Biochemist: What surface does this antibody Fv cover on RsmG, a 16S rRNA methyltransferase from Candidatus Pelagibacteraceae?

The target sequence is MQKEEVLQILKKKIGFSYNSVDKLEIYHDFLIKSNKKYNLISKNTEKNIWHRHILDSAQLLLFINLKSKTVIVDLGTGAGFPGLVLAIYGDSIPFHVKLYEKSPVKRAFLREIIKKLTLKKC

The starting design is VH: EVQLVESGGGLVQPGGSLRLSCAASGFTVSDDYIHWVRQAPGKGLEWVAYIWSGYGVTSYADSVKGRFTISADTSKNTAYLQMNSLRAEDTAVYYCARTSYDGDSPNGMDYWGQGTLVTVSS VL: DIQMTQSPSSLSASVGDRVTITCRASQSIDNHLAWYQQKPGKAPKLLIYSASSLQSGVPSRFSGSGSGTDFTLTISSLQPEDFATYYCQQLKSVPLTFGQGTKVEIK

Modelled complex:
Amino acid sequence: MQKEEVLQILKKKIGFSYNSVDKLEIYHDFLIKSNKKYNLISKNTEKNIWHRHILDSAQLLLFINLKSKTVIVDLGTGAGFPGLVLAIYGDSIPFHVKLYEKSPVKRAFLREIIKKLTLKKC
Amino acid sequence: EVQLVESGGGLVQPGGSLRLSCAASGFTVSDDYIHWVRQAPGKGLEWVAYIWSGYGVTSYADSVKGRFTISADTSKNTAYLQMNSLRAEDTAVYYCARTSYDGDSPNGMDYWGQGTLVTVSS
Amino acid sequence: DIQMTQSPSSLSASVGDRVTITCRASQSIDNHLAWYQQKPGKAPKLLIYSASSLQSGVPSRFSGSGSGTDFTLTISSLQPEDFATYYCQQLKSVPLTFGQGTKVEIK
Repeated sequence: MQKEEVLQILKKKIGFSYNSVDKLEIYHDFLIKSNKKYNLISKNTEKNIWHRHILDSAQLLLFINLKSKTVIVDLGTGAGFPGLVLAIYGDSIPFHVKLYEKSPVKRAFLREIIKKLTLKKC
Repeated sequence: EVQLVESGGGLVQPGGSLRLSCAASGFTVSDDYIHWVRQAPGKGLEWVAYIWSGYGVTSYADSVKGRFTISADTSKNTAYLQMNSLRAEDTAVYYCARTSYDGDSPNGMDYWGQGTLVTVSS
Repeated sequence: DIQMTQSPSSLSASVGDRVTITCRASQSIDNHLAWYQQKPGKAPKLLIYSASSLQSGVPSRFSGSGSGTDFTLTISSLQPEDFATYYCQQLKSVPLTFGQGTKVEIK
């Protein structure tokens, strides 16, 4: 599935705002850049980040009833899937995402992207 | 205190070019969205473009795509709107405005400049 | 594109009246709706963000309500300084469209 098709689904079917879509693009670009150093995702799935990682994570929103006091826990989040995608969607909704990751390298990536996108509810 | 000051408006013939400036103070231009919004005489508000210059993200209204280019110079803390191939319907007061992202989702244009008049006339 | 339709286009009211302006989106914008006030010769001023949140420094007689497609700006007791044109804007998706405006005149 092409990036443009993924973006249409994110905007029109799932309901990402313009700002959240911009944050997803920044996350995607930073993940590709960081993957050159740290092998955060496989090189084969790097070609398909929009479909295989971002859209797959975002589809959970079709089945979740997010409320203002909801806390989502993402155990073993790796490169931030699904937890960061959900946090980017919910930036305007006062719910929280907790990310757990054992790898120090992956935790450093997660801290940097959370700071870069100013994600206050992670 | 946050301020935005537009300059560069004037009288121009159809097909001509102008560059508008939006000088910002009290915040760093690359941290927020900077928008251009125009208002034709006696008419309502029309969104034109935005830039999130810290990440090189831009967007344009269809009526100006290919003719207008938004940019920023972080060393001068200034955003620009390069307007080419100007038409009579581009005649308007042009405002710059910001959308602040400070812990809440971007949700309104909280600071506006005073506006600069562009007149496109034979 | 998301179209924003305001009602009424204009109204006249007396000081002290309750004034209600509506804004309808052509598709759901959740709570991504702002209200602005504009006086002649001046830039717009943000009144309400996120459909119902009052901007700092705006008098409490202004309030916003609604979500999805139908939104309302209310002025509980109209004051002489409230003579202006009012605009809604959706901030859900580009283009970030405005309503056509509502002119409020004081009798």

Structural biologist: It covers a helical face running from Tyr18 to Ile26, with neighboring loops. Numbering is sequential along each chain; antibody residues are marked VH or VL, and the rest are the target's. All structures and effects here come from computation, with no experimental measurement.

Biochemist: What does VH Val57Lys/Asp102Ser do?

Structural biologist: It is computed to be favorable. In CDR-H2, VH Lys57 keeps valine's contact with Asp22 and adds a salt bridge to Glu25, plausibly suiting this acidic patch. VH Asp102 only grazed Lys120, and serine has no steady partner. Their contributions cannot be separated, but both enter the template, the best design so far.

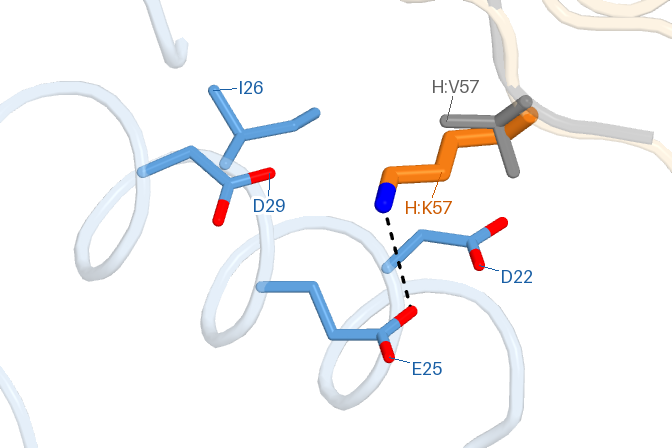
VH Val57Lys near Asp22, Glu25 and Asp29, with the old side chain gray, the new one orange and target residues blue. Here and below, any dashes link polar atoms that lie close in one sampled model; the text follows the consensus of the predictions, so the two can differ.

Biochemist: And VL Lys92His, in CDR-L3?

Structural biologist: It is computed to be neutral, so the template stays. Histidine loses lysine's hydrogen bond to the Gly15 backbone, but keeps the Ser17 contact and a backbone-to-backbone bond with Tyr18.

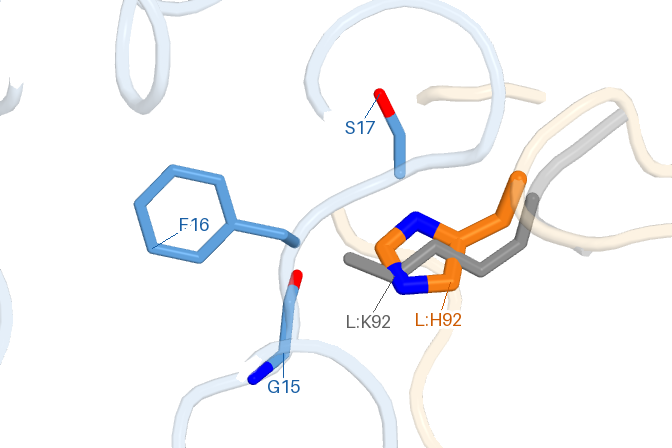
VL Lys92His beside Gly15, Phe16 and Ser17.

Biochemist: What about VH Tyr33Phe/Tyr55Trp?

Structural biologist: This pair is expected to hurt badly. In the template, VH Tyr33 hydrogen-bonds to Asn19 and Asp22, and VH Tyr55 to the Lys116 backbone. Both hydroxyls disappear, but the mutant has no reliable pose, leaving the cause uncertain.

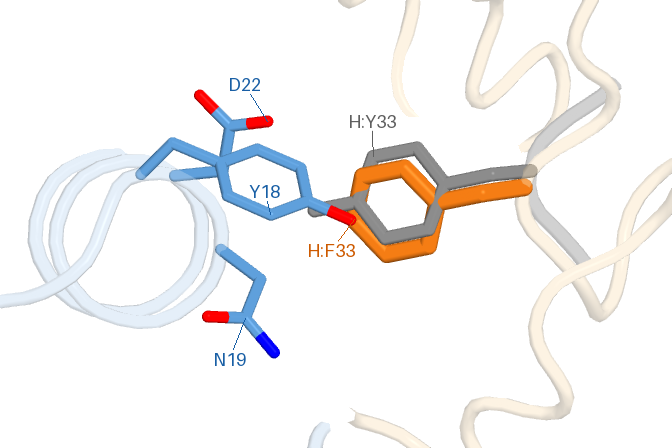
VH Tyr33Phe with Tyr18, Asn19 and Asp22.

Biochemist: How does VH Lys57Glu/Asn107Glu fare?

Structural biologist: It is computed to be strongly unfavorable. VH Asn107 only brushed Ser92, whereas VH Lys57 paired with Glu25. A glutamate there could repel the acidic patch, though two replacements and an uncertain pose make that tentative.

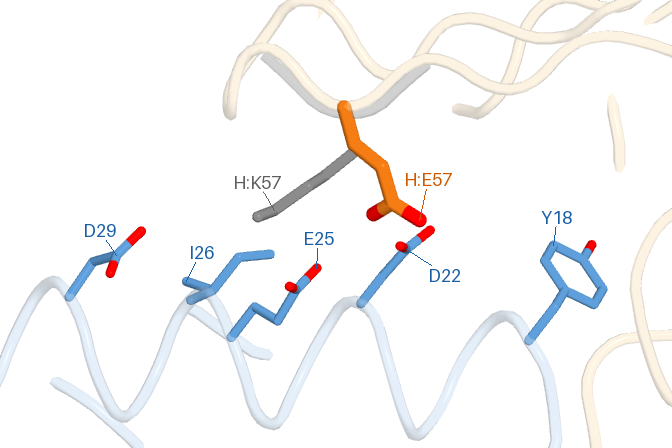
VH Lys57Glu, overlaid on the template's pose, near Asp22, Glu25 and Asp29.

Biochemist: And VH Tyr101Asn/Gly103Asp/Ser105Asp, in CDR-H3?

Structural biologist: Together they are expected to help, and all three join the template. VH Asn101 gives up tyrosine's bond to Asp91 and hydrogen-bonds to Asn19 and, through its backbone, Lys23. Where glycine skimmed Lys120, VH Asp103 lies against Asp91, Leu119 and Lys121 and bonds to the Lys120 and Lys121 backbones. VH Asp105, like the serine, has no steady contact. A more acidic loop may suit these lysines.

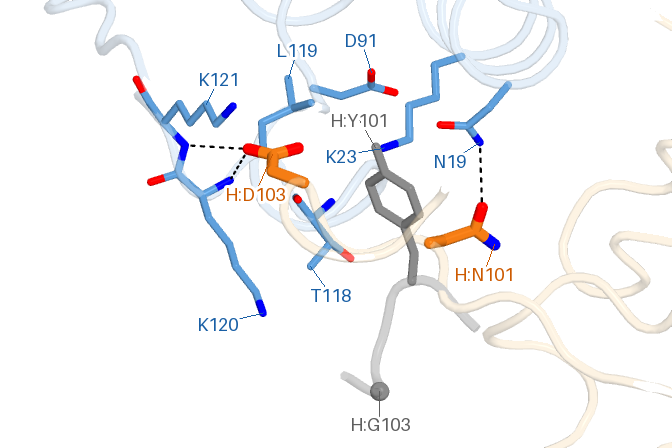
VH Tyr101Asn/Gly103Asp among Asn19, Lys23, Asp91, Lys120 and Lys121.

Biochemist: What happens with VH Tyr50Trp/Lys57Asn/Asp103His?

Structural biologist: A large unfavorable effect is computed, with no trustworthy pose. VH Tyr50 rested on Tyr18 and bonded to Asp22. Its hydroxyl goes, along with the charge pairing with Glu25 and the carboxylate by Lys121, so no single replacement can be blamed.

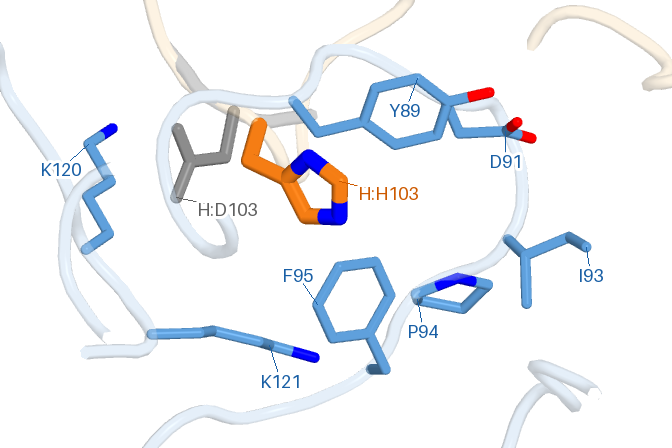
VH Asp103His near Asp91, Lys120 and Lys121.

Biochemist: What about VH Lys57Arg with VL Val94Leu?

Structural biologist: No real change is expected. Arginine forms salt bridges to both Asp22 and Glu25, and leucine packs against Tyr18, which valine hardly reached. Either positive side chain seems acceptable at VH 57.

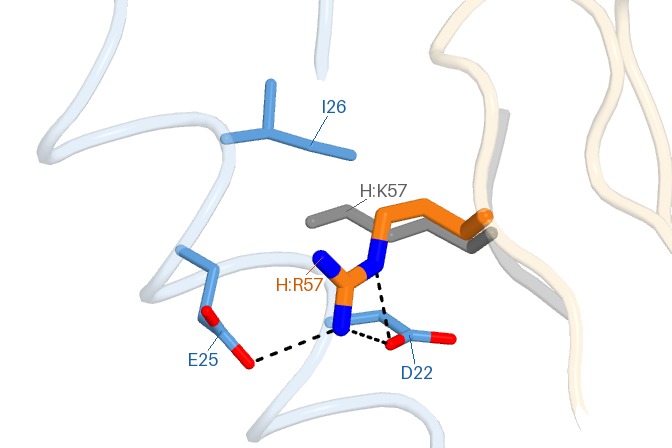
VH Lys57Arg with Asp22, Glu25 and Ile26.

Biochemist: And VL Leu91Phe/Ser93Thr?

Structural biologist: The pair is computed to be neutral. Both original residues only grazed Tyr18; phenylalanine remains peripheral, and threonine makes no lasting contact.

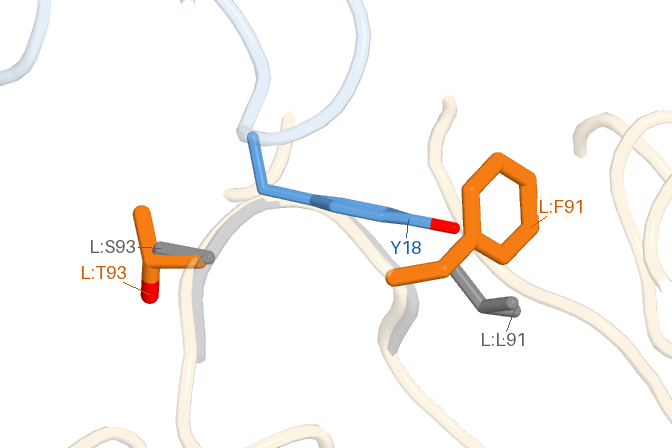
VL Leu91Phe/Ser93Thr beside Tyr18.

Biochemist: How about VL Lys92Leu?

Structural biologist: It is expected neither to help nor to hurt. Like histidine, leucine loses Gly15 while keeping Ser17 and the backbone bond to Tyr18, suggesting that lysine's charge is dispensable.

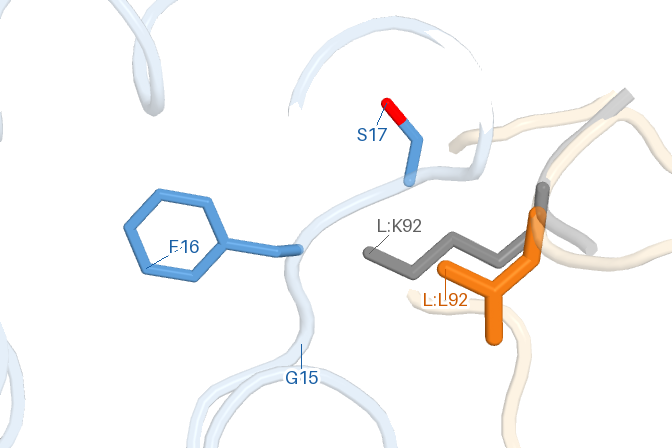
VL Lys92Leu beside Gly15, Phe16 and Ser17.

Biochemist: What does VH Tyr33Asn/Tyr50Arg/Asp103Tyr do?

Structural biologist: The computed effect is neutral. VH Asn33 keeps only the Asn19 bond. VH Arg50 still lies on Tyr18 and replaces the hydrogen bond to Asp22 with a salt bridge. VH Tyr103 leaves the lysines to rest on Gly90 and Asp91. Gains and losses may cancel.

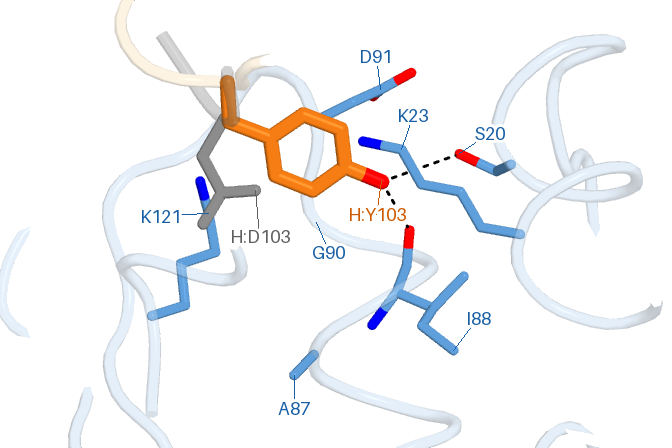
VH Asp103Tyr near Gly90, Asp91 and Lys121.

Biochemist: And VH Tyr50Phe/Ser102Arg with VL Lys92Ala?

Structural biologist: This mutant is expected to match the template. VH Phe50 keeps Tyr18 but loses the Asp22 bond. VH Arg102 presses against like-charged Lys120, which serine merely brushed. VL Ala92 retains only its backbone bond to Tyr18. New backbone bonds from CDR-H3 to Ser92 and Thr118 may compensate.

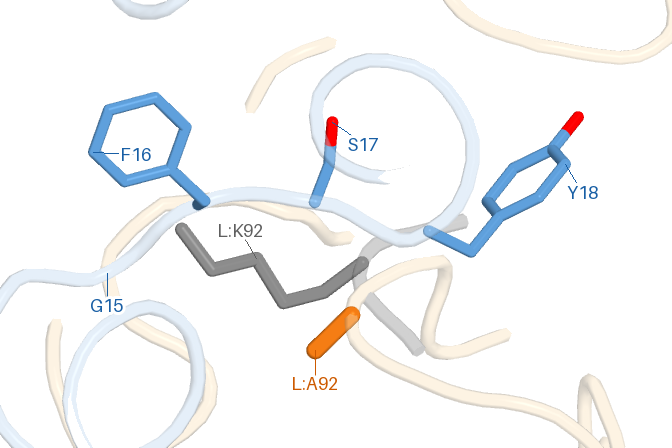
VL Lys92Ala beside Gly15, Ser17 and Tyr18.

Biochemist: What about VH Asp103Ser?

Structural biologist: It is computed to make little difference. Serine loses aspartate's contacts and only skims Lys120, while VL Asn31 gains a bond to Ser92. The aspartate appears less essential than its contacts suggest.

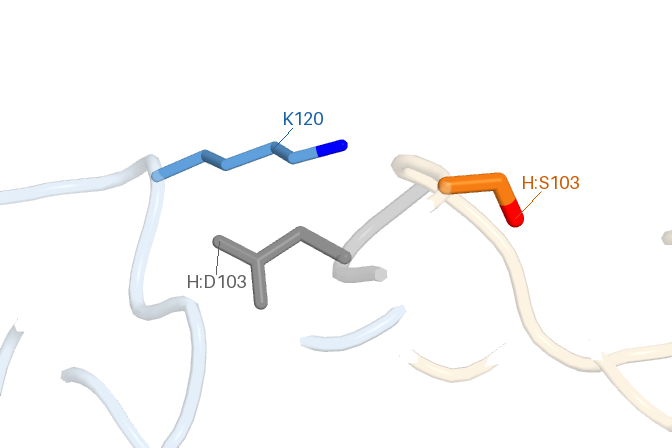
VH Asp103Ser near Lys120, with the template overlaid on the mutant's pose.

Biochemist: And VH Trp52Arg/Ser102Tyr/Asp103Asn?

Structural biologist: That combination is expected to hurt. VH Trp52 spanned Asp22, Lys23 and Ile26, whereas arginine finds no steady partner. VH Tyr102 and Asn103 hardly reach Lys120. Since Asp103Ser in VH is tolerated, losing the broad ring is the likelier cause, though it is not isolated.

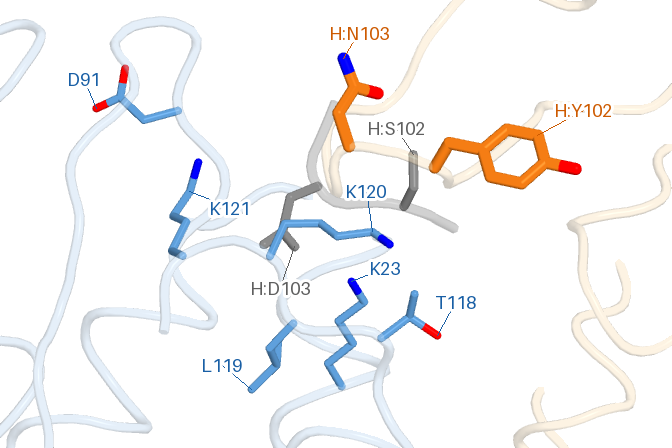
VH Ser102Tyr/Asp103Asn near Asp91, Thr118, Lys120 and Lys121.

Biochemist: How does VH Asn101Leu fare?

Structural biologist: It is computed to be neutral. The bonds to Asn19 and Lys23 go, perhaps offset by new salt bridges from VH Lys57 to Asp29 and VH Asp103 to Lys120.

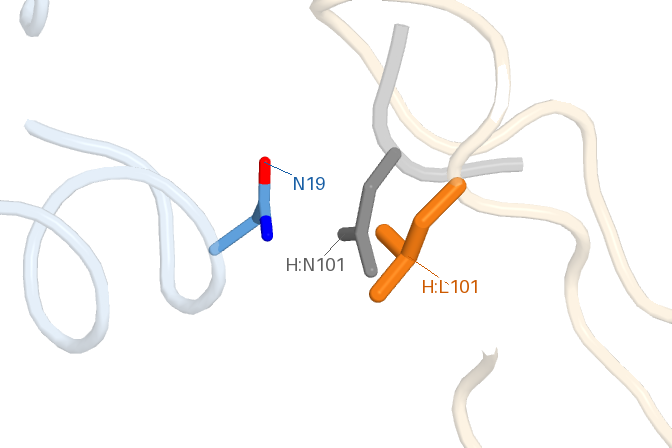
VH Asn101Leu beside Asn19.

Biochemist: What about VH Tyr33Thr, in CDR-H1?

Structural biologist: It is expected to help, and becomes the template. Threonine makes no steady contact, giving up tyrosine's packing on Tyr18 and Asn19 and both hydrogen bonds. VL Asn31 gains a bond to Ser92, but the contacts do not really explain the improvement.

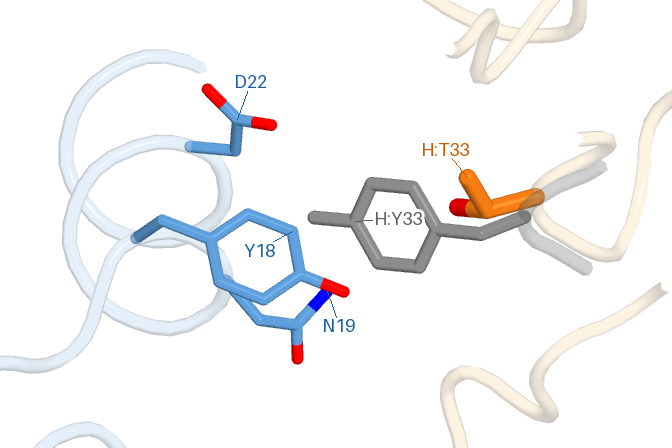
VH Tyr33Thr with Tyr18, Asn19 and Asp22.

Biochemist: And VL Leu91Tyr?

Structural biologist: This replacement is computed to be unfavorable. Tyrosine packs on Tyr18, which leucine only grazed, but VL Asn31 loses its bond to Ser92 and VL Lys92 its bond to Gly15. Phenylalanine was tolerated in a pair on an earlier template, so bulk alone is a doubtful explanation.

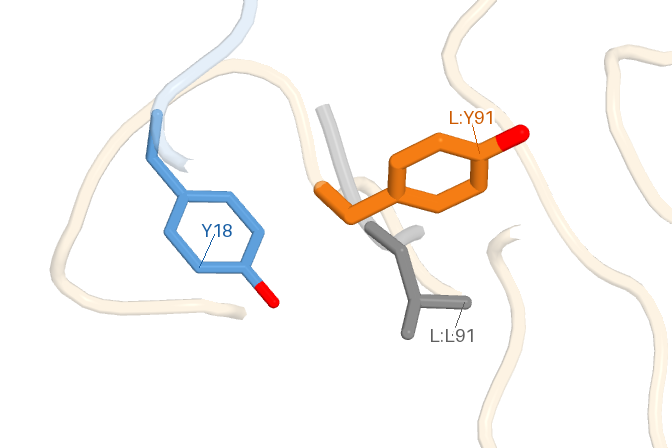
VL Leu91Tyr beside Tyr18.

Biochemist: What does VH Tyr50Ser do?

Structural biologist: It is expected to hurt greatly. Serine holds neither Tyr18 nor Asp22. Phenylalanine and arginine both kept Tyr18 in neutral mutants, so that packing probably matters more than the hydroxyl, perhaps especially with VH Tyr33 gone.

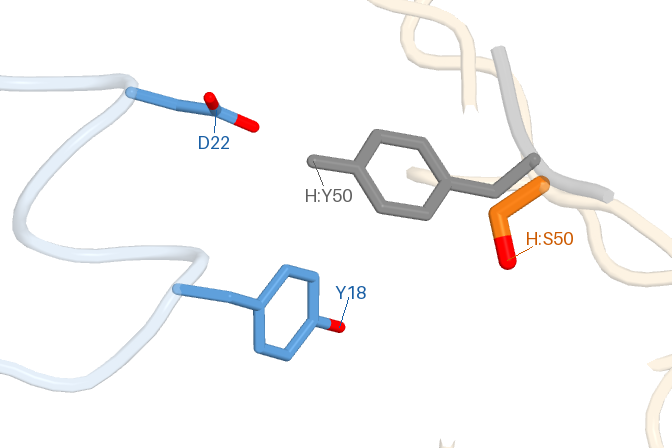
VH Tyr50Ser with Tyr18 and Asp22.

Biochemist: Which design is best overall?

Structural biologist: The one carrying VH Tyr33Thr/Val57Lys/Tyr101Asn/Asp102Ser/Gly103Asp/Ser105Asp, with VL unchanged. It is computed to be far more favorable than the start, with a confidently modelled interface.

Its sequence is VH: EVQLVESGGGLVQPGGSLRLSCAASGFTVSDDTIHWVRQAPGKGLEWVAYIWSGYGKTSYADSVKGRFTISADTSKNTAYLQMNSLRAEDTAVYYCARTSNSDDDPNGMDYWGQGTLVTVSS VL: DIQMTQSPSSLSASVGDRVTITCRASQSIDNHLAWYQQKPGKAPKLLIYSASSLQSGVPSRFSGSGSGTDFTLTISSLQPEDFATYYCQQLKSVPLTFGQGTKVEIK

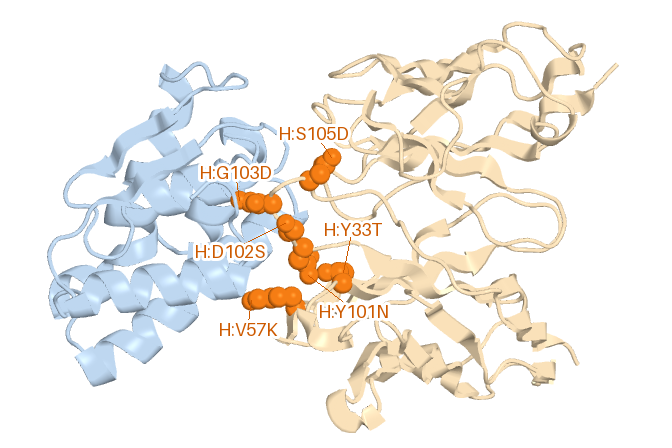
The final complex, with the target pale blue, the binder pale orange and side chains that differ from the start as orange spheres.

Biochemist: So what does this target want from a binder?

Structural biologist: The predictions favor covering Tyr18 with a sizable side chain at VH 50, supported by VL Val94 and Leu96. They favor tryptophan at VH 52 across Asp22, Lys23 and Ile26, lysine or arginine at VH 57 facing Glu25, and threonine over tyrosine at VH 33. In the final model, VH Asp103 and Asp104 pair with Lys121 and Lys120, although VH 101 and 103 tolerate other residues. VL 92 appears to contribute mainly its backbone.

They disfavor serine at VH 50 and tyrosine at VL 91. Less certainly, since these come only in combinations, they argue against tryptophan at VH 50 or 55, phenylalanine at VH 33, and losing the ring at VH 52 or the positive charge at VH 57.